# Mutating a minibinder against SKP1-like protein

The target was an SKP1-like protein from Arachis.

Target sequence: MGSPLKKIMLCSSEKEIFSVEEQVMVQHSVIINNMIEDGSYNHEESKIPLDCVDSKTLKKVIDYCTHHTHHHNDNQEDLEAWDAQFLNVDSNGLYDLLMAANYLEIRNLMDLIYRTIKNMIKGKKIDEIRRILNIKDHGFTPEEEEQNRKEYPHFY

Starting binder sequence: MTPEELRELLREMARQLARRARQQAEKMEREFERNAPKFTEKQERRFQRRMAGIKRRAREFFQFFRDFLGDSEGWRDDRR

This is the structural model for those sequences.
């Protein structure tokens, strides 16, 4: 029941608008589904603000959700090949995508990225893993360090 | 390379991801502060759960990689 095709507008952190089928996003993002169900965005404005996701990353999220909605019946080999090409990005792009999937609660995409990172670093030497992961955000304040210890004690 | 060096590298990665998750939550906190007078109690609770969920899910990043650290027990340093 419901309309044959319904579109929603997603607004990136750069204020760029992406029109996408509602079913594509609600099937994969718990957060977007919740925002639509509880009216925490206004249908008259027709825009869902995603202030934590830049345009480049949002476009990739939409591509993932669109493909997996419309091609879910493809054989496993074709799905794996598409996923491999989809995640053929540099490490910063991979982390941006992981953080966007976390923000939007897209479980399947998070799991795919986890497996991809694990495979990239498995069996590698420390110097190679550091190069592969290439996380550039090094300037933690003492307050941030204490908070990291509190929230993630198993890593300290 | 030693298991301790690997642990330190993954700890550094965990710190970076934790920072990004906090930045996401902080952005949502500011959005909450701007819009709180307009929220119903139901909307307010849902928004609070969204913020908490971002941090909770980020812990799963580290759980996944902690299993990788546990596997290092079976890895042997073979000097030749």
């Amino acid at each position: 029941m419901g309309s044959p095709l319904k579109k929603i507008m997603l607004c990136s952190s750069e204020k760029e608008i992406f029109s996408v089928e509602e079913q594509v996003m609600v099937q994969h993002s718990v957060i977007i589904n919740n925002m639509i169900e509880d009216g925490s965005y206004n249908h008259e404005e027709s825009k869902i603000p995603l202030d934590c996701v830049d345009s480049k990353t949002l476009k990739k999220v939409i591509d993932y959700c669109t493909h997996h909605t419309h091609h879910h019946n493809d054989n496993q080999e074709d799905l794996e090949a598409w996923d491999a090409q989809f995640l053929n990005v540099d490490s910063n792009g991979l982390y941006d995508l992981l953080m966007a999937a976390n923000y939007l609660e897209i479980r399947n995409l998070m799991d795919l990225i986890y497996r991809t990172i694990k495979n990239m670093i498995k069996g590698k030497k420390i110097d190679e893993i550091r190069r592969i992961l290439n996380i550039k955000d090094h300037g933690f304040t003492p307050e941030e360090e204490e908070q990291n210890r509190k929230e993630y004690p198993h890593f300290y | 390379m030693t298991p301790e060096e690997l642990r330190e590298l993954l700890r550094e990665m965990a710190r970076q991801l934790a920072r990004r998750a906090r930045q996401q939550a902080e952005k949502m906190e500011r959005e909450f502060e701007r819009n709180a007078p307009k929220f119903t109690e139901k909307q307010e609770r849902r928004f609070q759960r969204r913020m908490a969920g971002i941090k909770r899910r980020a812990r799963e990043f580290f759980q996944f990689f902690r299993d990788f650290l546990g596997d290092s027990e079976g890895w042997r340093d073979d000097r030749r």

Every structure and binding outcome described here was predicted computationally, not measured.

## Mutant 1: R57K and F62V

Both mutations were in the binder's second helix. Arg57 had hydrogen-bonded to target Asn102, formed a salt bridge with Glu105 and touched Met110, while Phe62 lay against target Tyr152 and Phe155. The pair was predicted to be affinity-reducing, so the starting design was kept.

Lys57 still touched target Asn102, but lost the hydrogen bonds and salt bridge and sat near the positive Arg107. Val62 reached only target Phe155. Lysine probably could not replace arginine's branched hydrogen-bonding group, though the smaller valine may also have contributed.

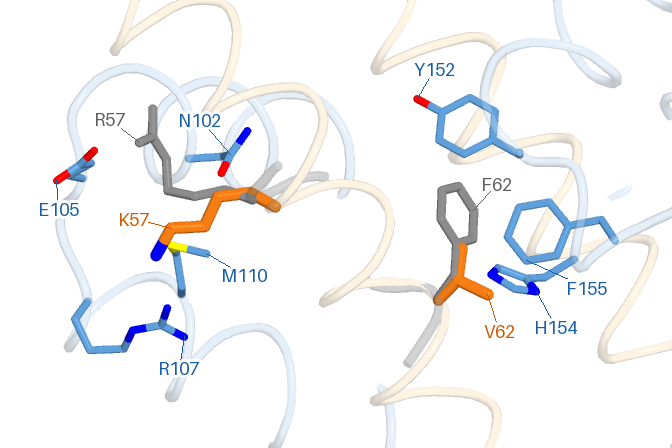
R57K and F62V, with old side chains in gray, new ones in orange and target residues, including Asn102, Glu105 and Phe155, in blue. Here and below, any dashes link polar atoms that lie close in one sampled model; the text goes by what most predictions agree on, which may be fewer bonds.

## Mutant 2: A18F and Q24N

In the binder's first helix, Ala18 had touched target Tyr152, and Gln24 had contacted target Cys52, Tyr103 and the Met99 backbone. As a result of these mutations, predicted affinity was neither clearly gained nor lost, and they were dropped.

Phe18 additionally reached target Phe155, but binder Arg11 and Ala14 lost their hold on it. The shorter Asn24 retained only target Cys52. Gains and losses may have cancelled.

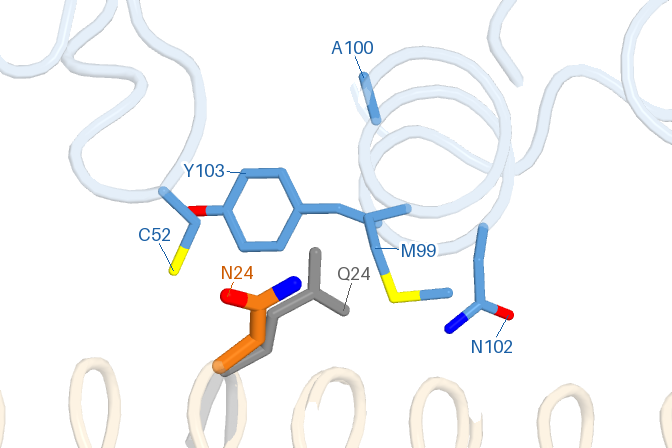
Q24N beside target Cys52, Met99 and Tyr103.

## Mutant 3: A58I and E60D

On the second helix, binder Ala58 had only grazed target Asn102 and Tyr152, while Glu60 paired with target Arg107. Within the binder, these changes left predicted affinity about the same and were not kept.

Ile58 made little contact despite its bulk, and the shorter Asp60 had no stable partner. The salt bridge to target Arg107 therefore looked dispensable.

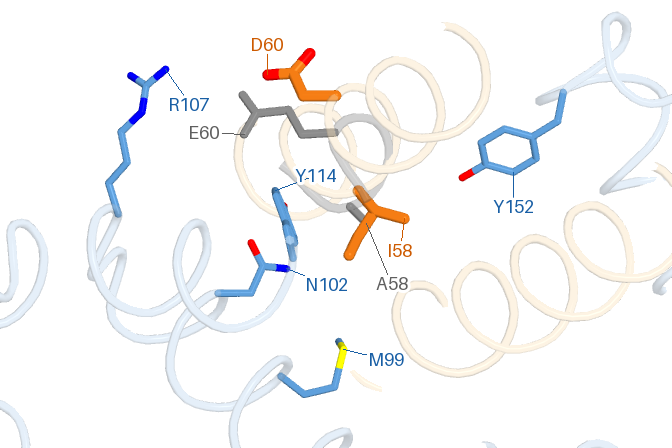
A58I and E60D near target Asn102, Arg107 and Tyr152.

## Mutant 4: M13L and R19Y

Met13, in the binder's first helix, had nestled against target Tyr95, Leu133 and Ile135. Binder Arg19 had contacted target Phe140 and the Gly139 backbone and paired with Glu144. The prediction marked these mutations as affinity-enhancing, making this the best design so far.

Leu13 kept the same hydrophobic partners, while Tyr19 lay against target Phe140 and hydrogen-bonded to Glu144. Both side chains are less flexible than those they replaced, which may have lowered the cost of ordering them, but neither was tested alone.

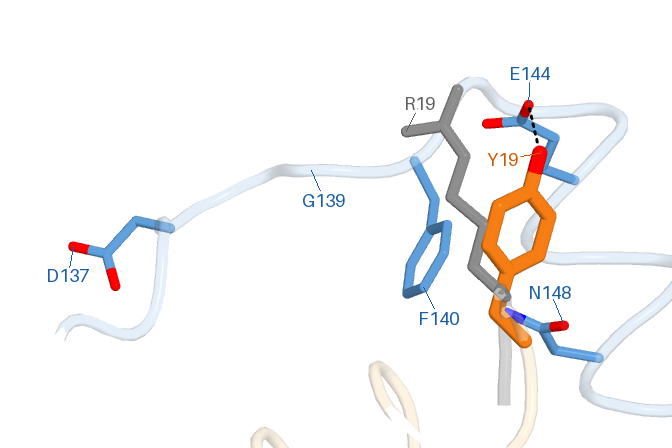
R19Y with target Gly139, Phe140 and Glu144.

## Mutant 5: Q24L and E60Q

Binder Gln24 had touched target Cys52, Met99 and Tyr103, with a hydrogen bond to the Met99 backbone, and Glu60 had paired with target Arg107. The result was no real gain or loss of modelled affinity, so mutant 4 stayed.

The binder shifted its position. Leu24 retained target Cys52 and Tyr103, and Gln60 found no lasting partner. Salt bridges from binder Glu12 and Arg15 to target Arg130 and Glu145 may have offset the lost polar contacts.

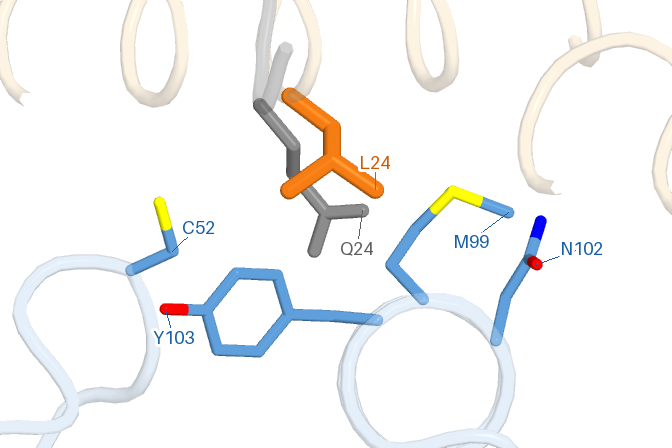
Q24L among target Cys52, Met99 and Tyr103.

## Mutant 6: E31D and F61M

Binder Glu31, in the first helix, had sat near the similarly charged target Asp51. Phe61, in the second, had rested on target Leu98, Met99, Asn102 and Tyr114. These changes decreased the binder's predicted affinity and were discarded.

Asp31 remained near the same negative charge, and Met61 touched the same residues, so the contacts did not readily explain the drop. Possibly a flexible methionine filled this largely hydrophobic patch less well than a flat ring.

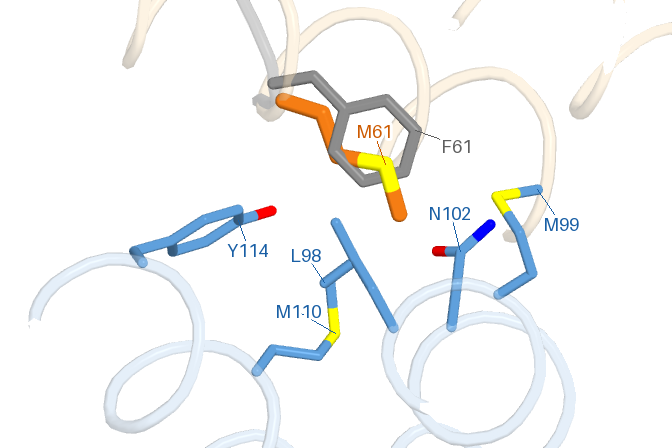
F61M against target Leu98, Met99, Asn102 and Tyr114.

## Mutant 7: L17E and Q24R

In the binder's first helix, Leu17 had covered target Tyr95 and Met99, and Gln24 had met target Cys52, Met99 and Tyr103. The computed verdict was strongly affinity-reducing, and neither mutation was kept.

No reliable binding arrangement emerged, so there were no new contacts to interpret. Both mutations put charges against mostly nonpolar surface, where shedding their water would probably have been costly.

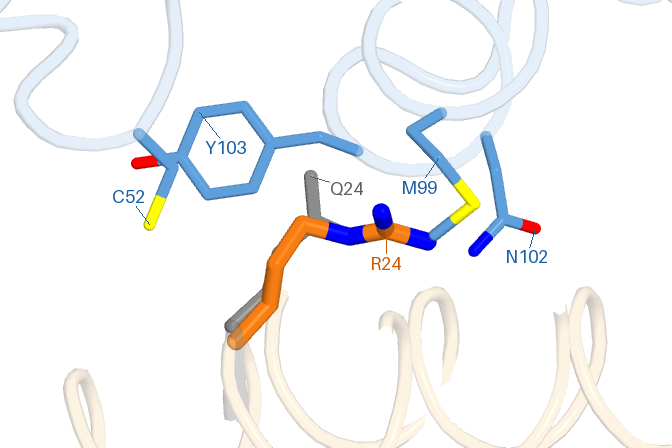
Q24R laid onto the earlier design's pose, near target Cys52, Met99 and Tyr103.

## Mutant 8: R20Q and A21E

Binder Arg20 had formed a salt bridge with target Asp96 and leaned on Met99. Its first-helix neighbor Ala21 had just brushed target Met99 and Asn102. As a result of these mutations, much of the predicted affinity was lost, and mutant 4 remained the best design so far.

The binder could not be placed with confidence. Removing a positive charge near target Asp96 while adding a negative one was a plausible cause, as was crowding by the larger glutamate.

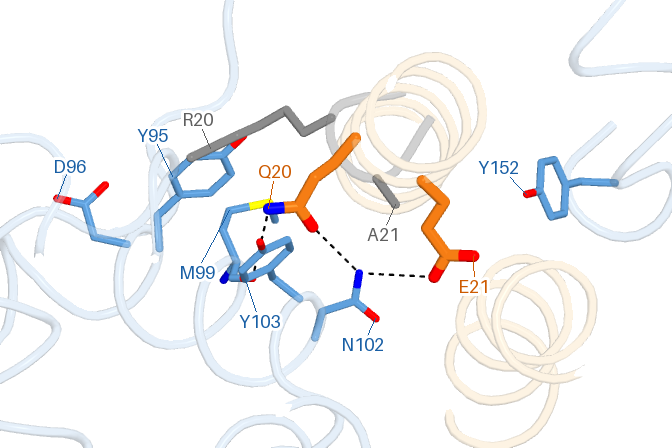
R20Q and A21E with target Asp96, Met99 and Asn102.

## Mutant 9: R57E and F62D

Binder Arg57 had bonded to the target's Asn102 backbone and Glu105, while Phe62 touched target Phe155. Within the binder, these changes sharply decreased expected affinity and were rejected.

The modelled complex was too uncertain to read. Glu57 would likely have repelled target Glu105, and Asp62 would have offered a charge to an aromatic ring. Either could have been responsible.

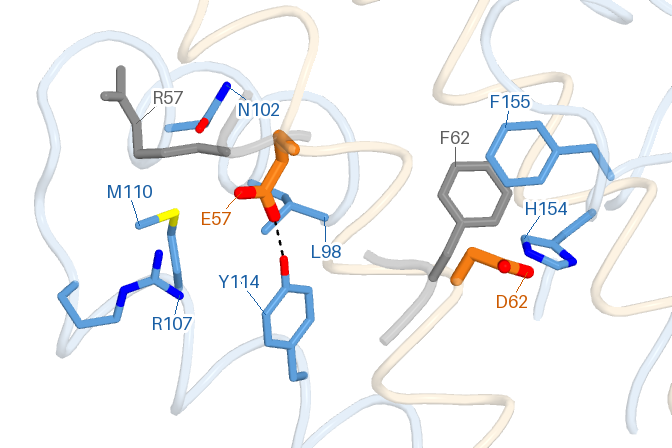
R57E and F62D near target Asn102, Arg107 and Phe155.

## Mutant 10: R15K and E31D

Along the binder's first helix, Arg15 had lain against target Tyr156, and Glu31 had been close to target Asp51. This combination was predicted to reduce affinity and was set aside.

Lys15 traded target Tyr156 for Phe140 and a salt bridge with Glu145, while Asp31 made no consistent contact. Binder Phe61 also lost target Met99 and Asn102, which may have outweighed the new salt bridge. Since mutant 6 shared E31D, that mutation could have contributed to both declines.

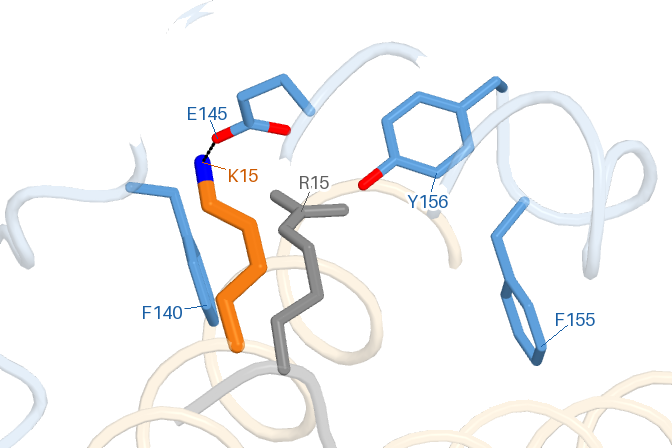
R15K with target Phe140, Glu145 and Tyr156.

## Mutant 11: K27R and F61Y

Binder Lys27, in the first helix, had touched target Cys52, and Phe61 had occupied the patch formed by target Leu98, Met99, Asn102 and Tyr114. The mutations brought a large loss of computed affinity and were not carried forward.

Arg27 still touched target Cys52, but Tyr61 retained only target Tyr114. That made F61Y the likelier cause, perhaps because its added hydroxyl had no room or bonding partner in the patch.

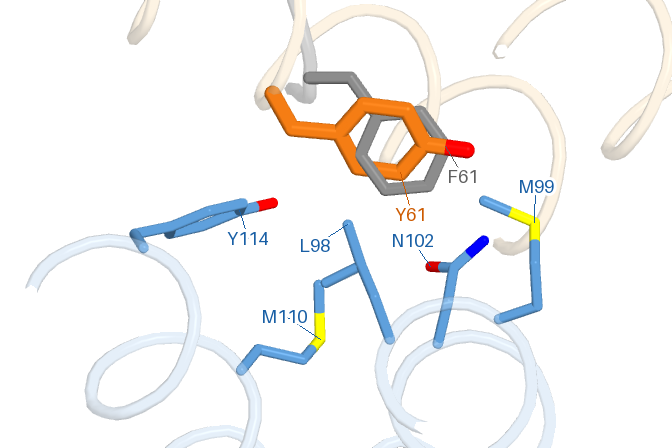
F61Y beside target Leu98, Met99, Asn102 and Tyr114.

## Mutant 12: L17N and R50L

Binder Leu17 had rested on target Tyr95 and Met99. Arg50, in the second helix, had touched target Ile31 and Met35 and hydrogen-bonded to Ser40. These changes greatly decreased the binder's predicted affinity, leaving mutant 4 in place.

No dependable pose was found. As in mutant 7, a polar residue had replaced Leu17, suggesting that this position needed a hydrophobic side chain, although a second mutation complicated both cases.

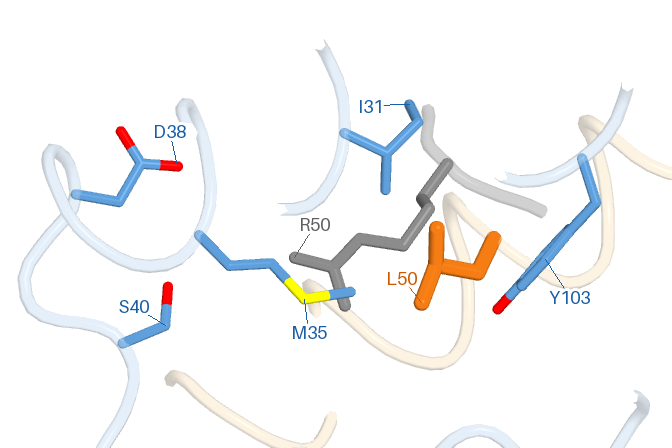
R50L near target Ile31, Met35 and Ser40.

## Mutant 13: E12Q and F62K

Glu12, in the binder's first helix, had touched target Ile135, and Phe62 had met target Phe155. The pair came out as affinity-reducing in the prediction and was dropped.

Gln12 hydrogen-bonded to target Arg130. Lys62 kept target Phe155 and bonded to the His154 backbone, but binder Ile54 lost its backbone hydrogen bond to target Asn102. Valine, aspartate and lysine at position 62 had all appeared in poorer designs, suggesting a preference for the aromatic ring.

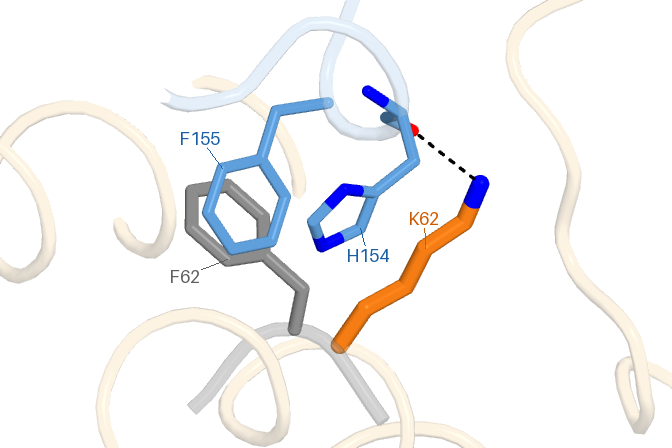
F62K with target His154 and Phe155.

## Mutant 14: Q24L and R50Q

Binder Gln24 had contacted target Cys52, Met99 and Tyr103, and Arg50 had reached target Ile31, Met35 and Ser40. As a result of these mutations, predicted affinity was gained, and both joined M13L and R19Y in the best design so far.

Leu24 lay against target Cys52 and Tyr103. Gln50 kept target Ile31, touched Tyr103 and hydrogen-bonded to its backbone, so both helices engaged that tyrosine. Q24L had made little difference alongside E60Q, so the gain may have come from Gln50, or from having Leu24 while retaining Glu60.

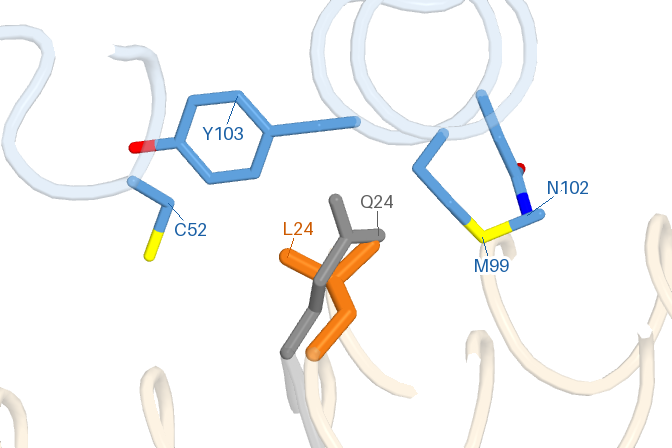
Q24L next to target Cys52, Met99 and Tyr103.

## Mutant 15: E31R and R57Y

Binder Glu31 had pressed against target Asp51. Binder Arg57 had hydrogen-bonded to target Asn102, paired with Glu105 and touched Met110. Within the binder, the changes steeply decreased modelled affinity, so mutant 14 stayed.

Arg31 removed the charge conflict and bonded to the target's Asp51 backbone. Tyr57 settled on target Leu98, Met99 and Asn102 without arginine's polar bonds, and binder Leu24 lost target Tyr103. Losing the Arg57 network probably dominated, consistent with the lysine and glutamate mutants.

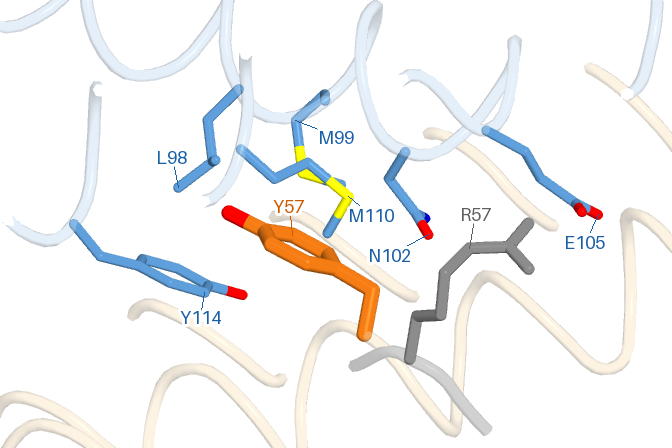
R57Y among target Leu98, Met99, Asn102 and Glu105.

## Mutant 16: A18L and F68L

Binder Ala18 had touched target Tyr152, while Phe68, late in the second helix, had rested on target Lys118 and Ile121. The pair was predicted to be affinity-enhancing and was kept.

Leu18 spanned target Phe140 and Tyr152. Leu68 retained only target Lys118, which gained a salt bridge from binder Asp71. Leu18 plausibly filled space between the aromatic rings, though its effect was not separated from that of F68L. Bulk alone seemed insufficient, since Phe18 had brought no gain alongside Q24N.

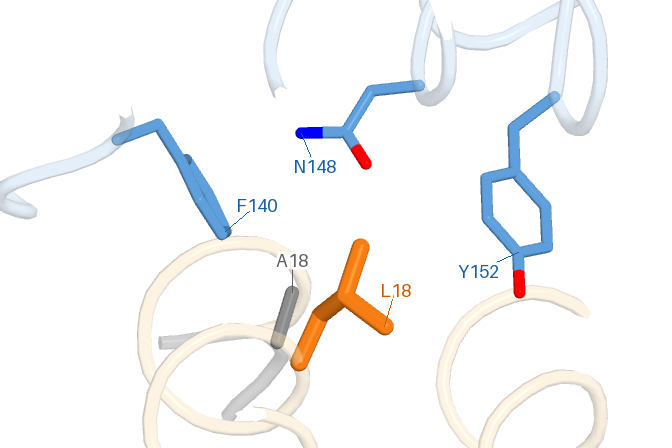
A18L with target Phe140, Asn148 and Tyr152.

## The final design and what the target favored

Mutant 16 was the overall best. It carried M13L, A18L, R19Y, Q24L, R50Q and F68L, had a confidently modelled interface and was predicted to bind far better than the starting design.

Final binder sequence: MTPEELRELLRELARQLLYRARQLAEKMEREFERNAPKFTEKQERRFQRQMAGIKRRAREFFQFFRDLLGDSEGWRDDRR

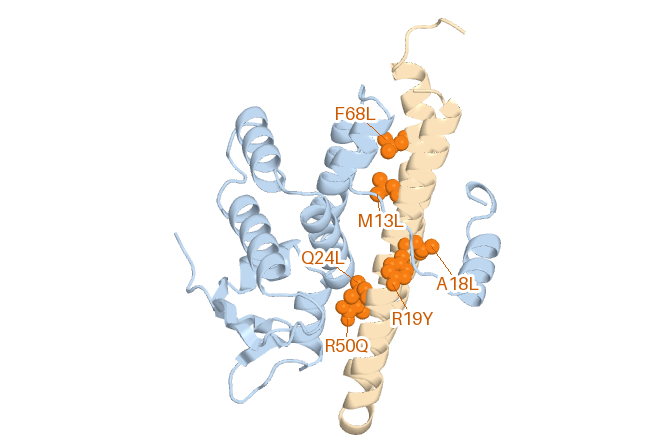
The whole final complex, with the target in pale blue, the binder in pale orange and side chains changed from the start as orange spheres.

The predictions favored a hydrophobic center, with binder Leu17 and Phe61 covering target Tyr95, Leu98, Met99 and Tyr114, and binder Leu13 alongside. The target's aromatic Phe140, Tyr152 and Phe155 suited nonpolar or aromatic partners, supplied by binder Leu18, Tyr19 and Phe62. Around target Tyr103, the preferred pairing was binder Leu24 with a hydrogen-bonding Gln50.

They also favored keeping binder Arg57 for target Asn102 and Glu105, and probably Arg20 for target Asp96. Binder positions 58, 60 and 68 appeared more tolerant.

Because mutations always came in pairs, the individual warnings were inferences. The predictions argued against polar residues at binder position 17, negative charge at 21, arginine at 24, leucine at 50, the R15K and E31D mutations, and replacing Arg57, Phe61 or Phe62. Even lysine at 57 and tyrosine at 61, both close chemical relatives of the originals, appeared only in designs with weaker predicted binding.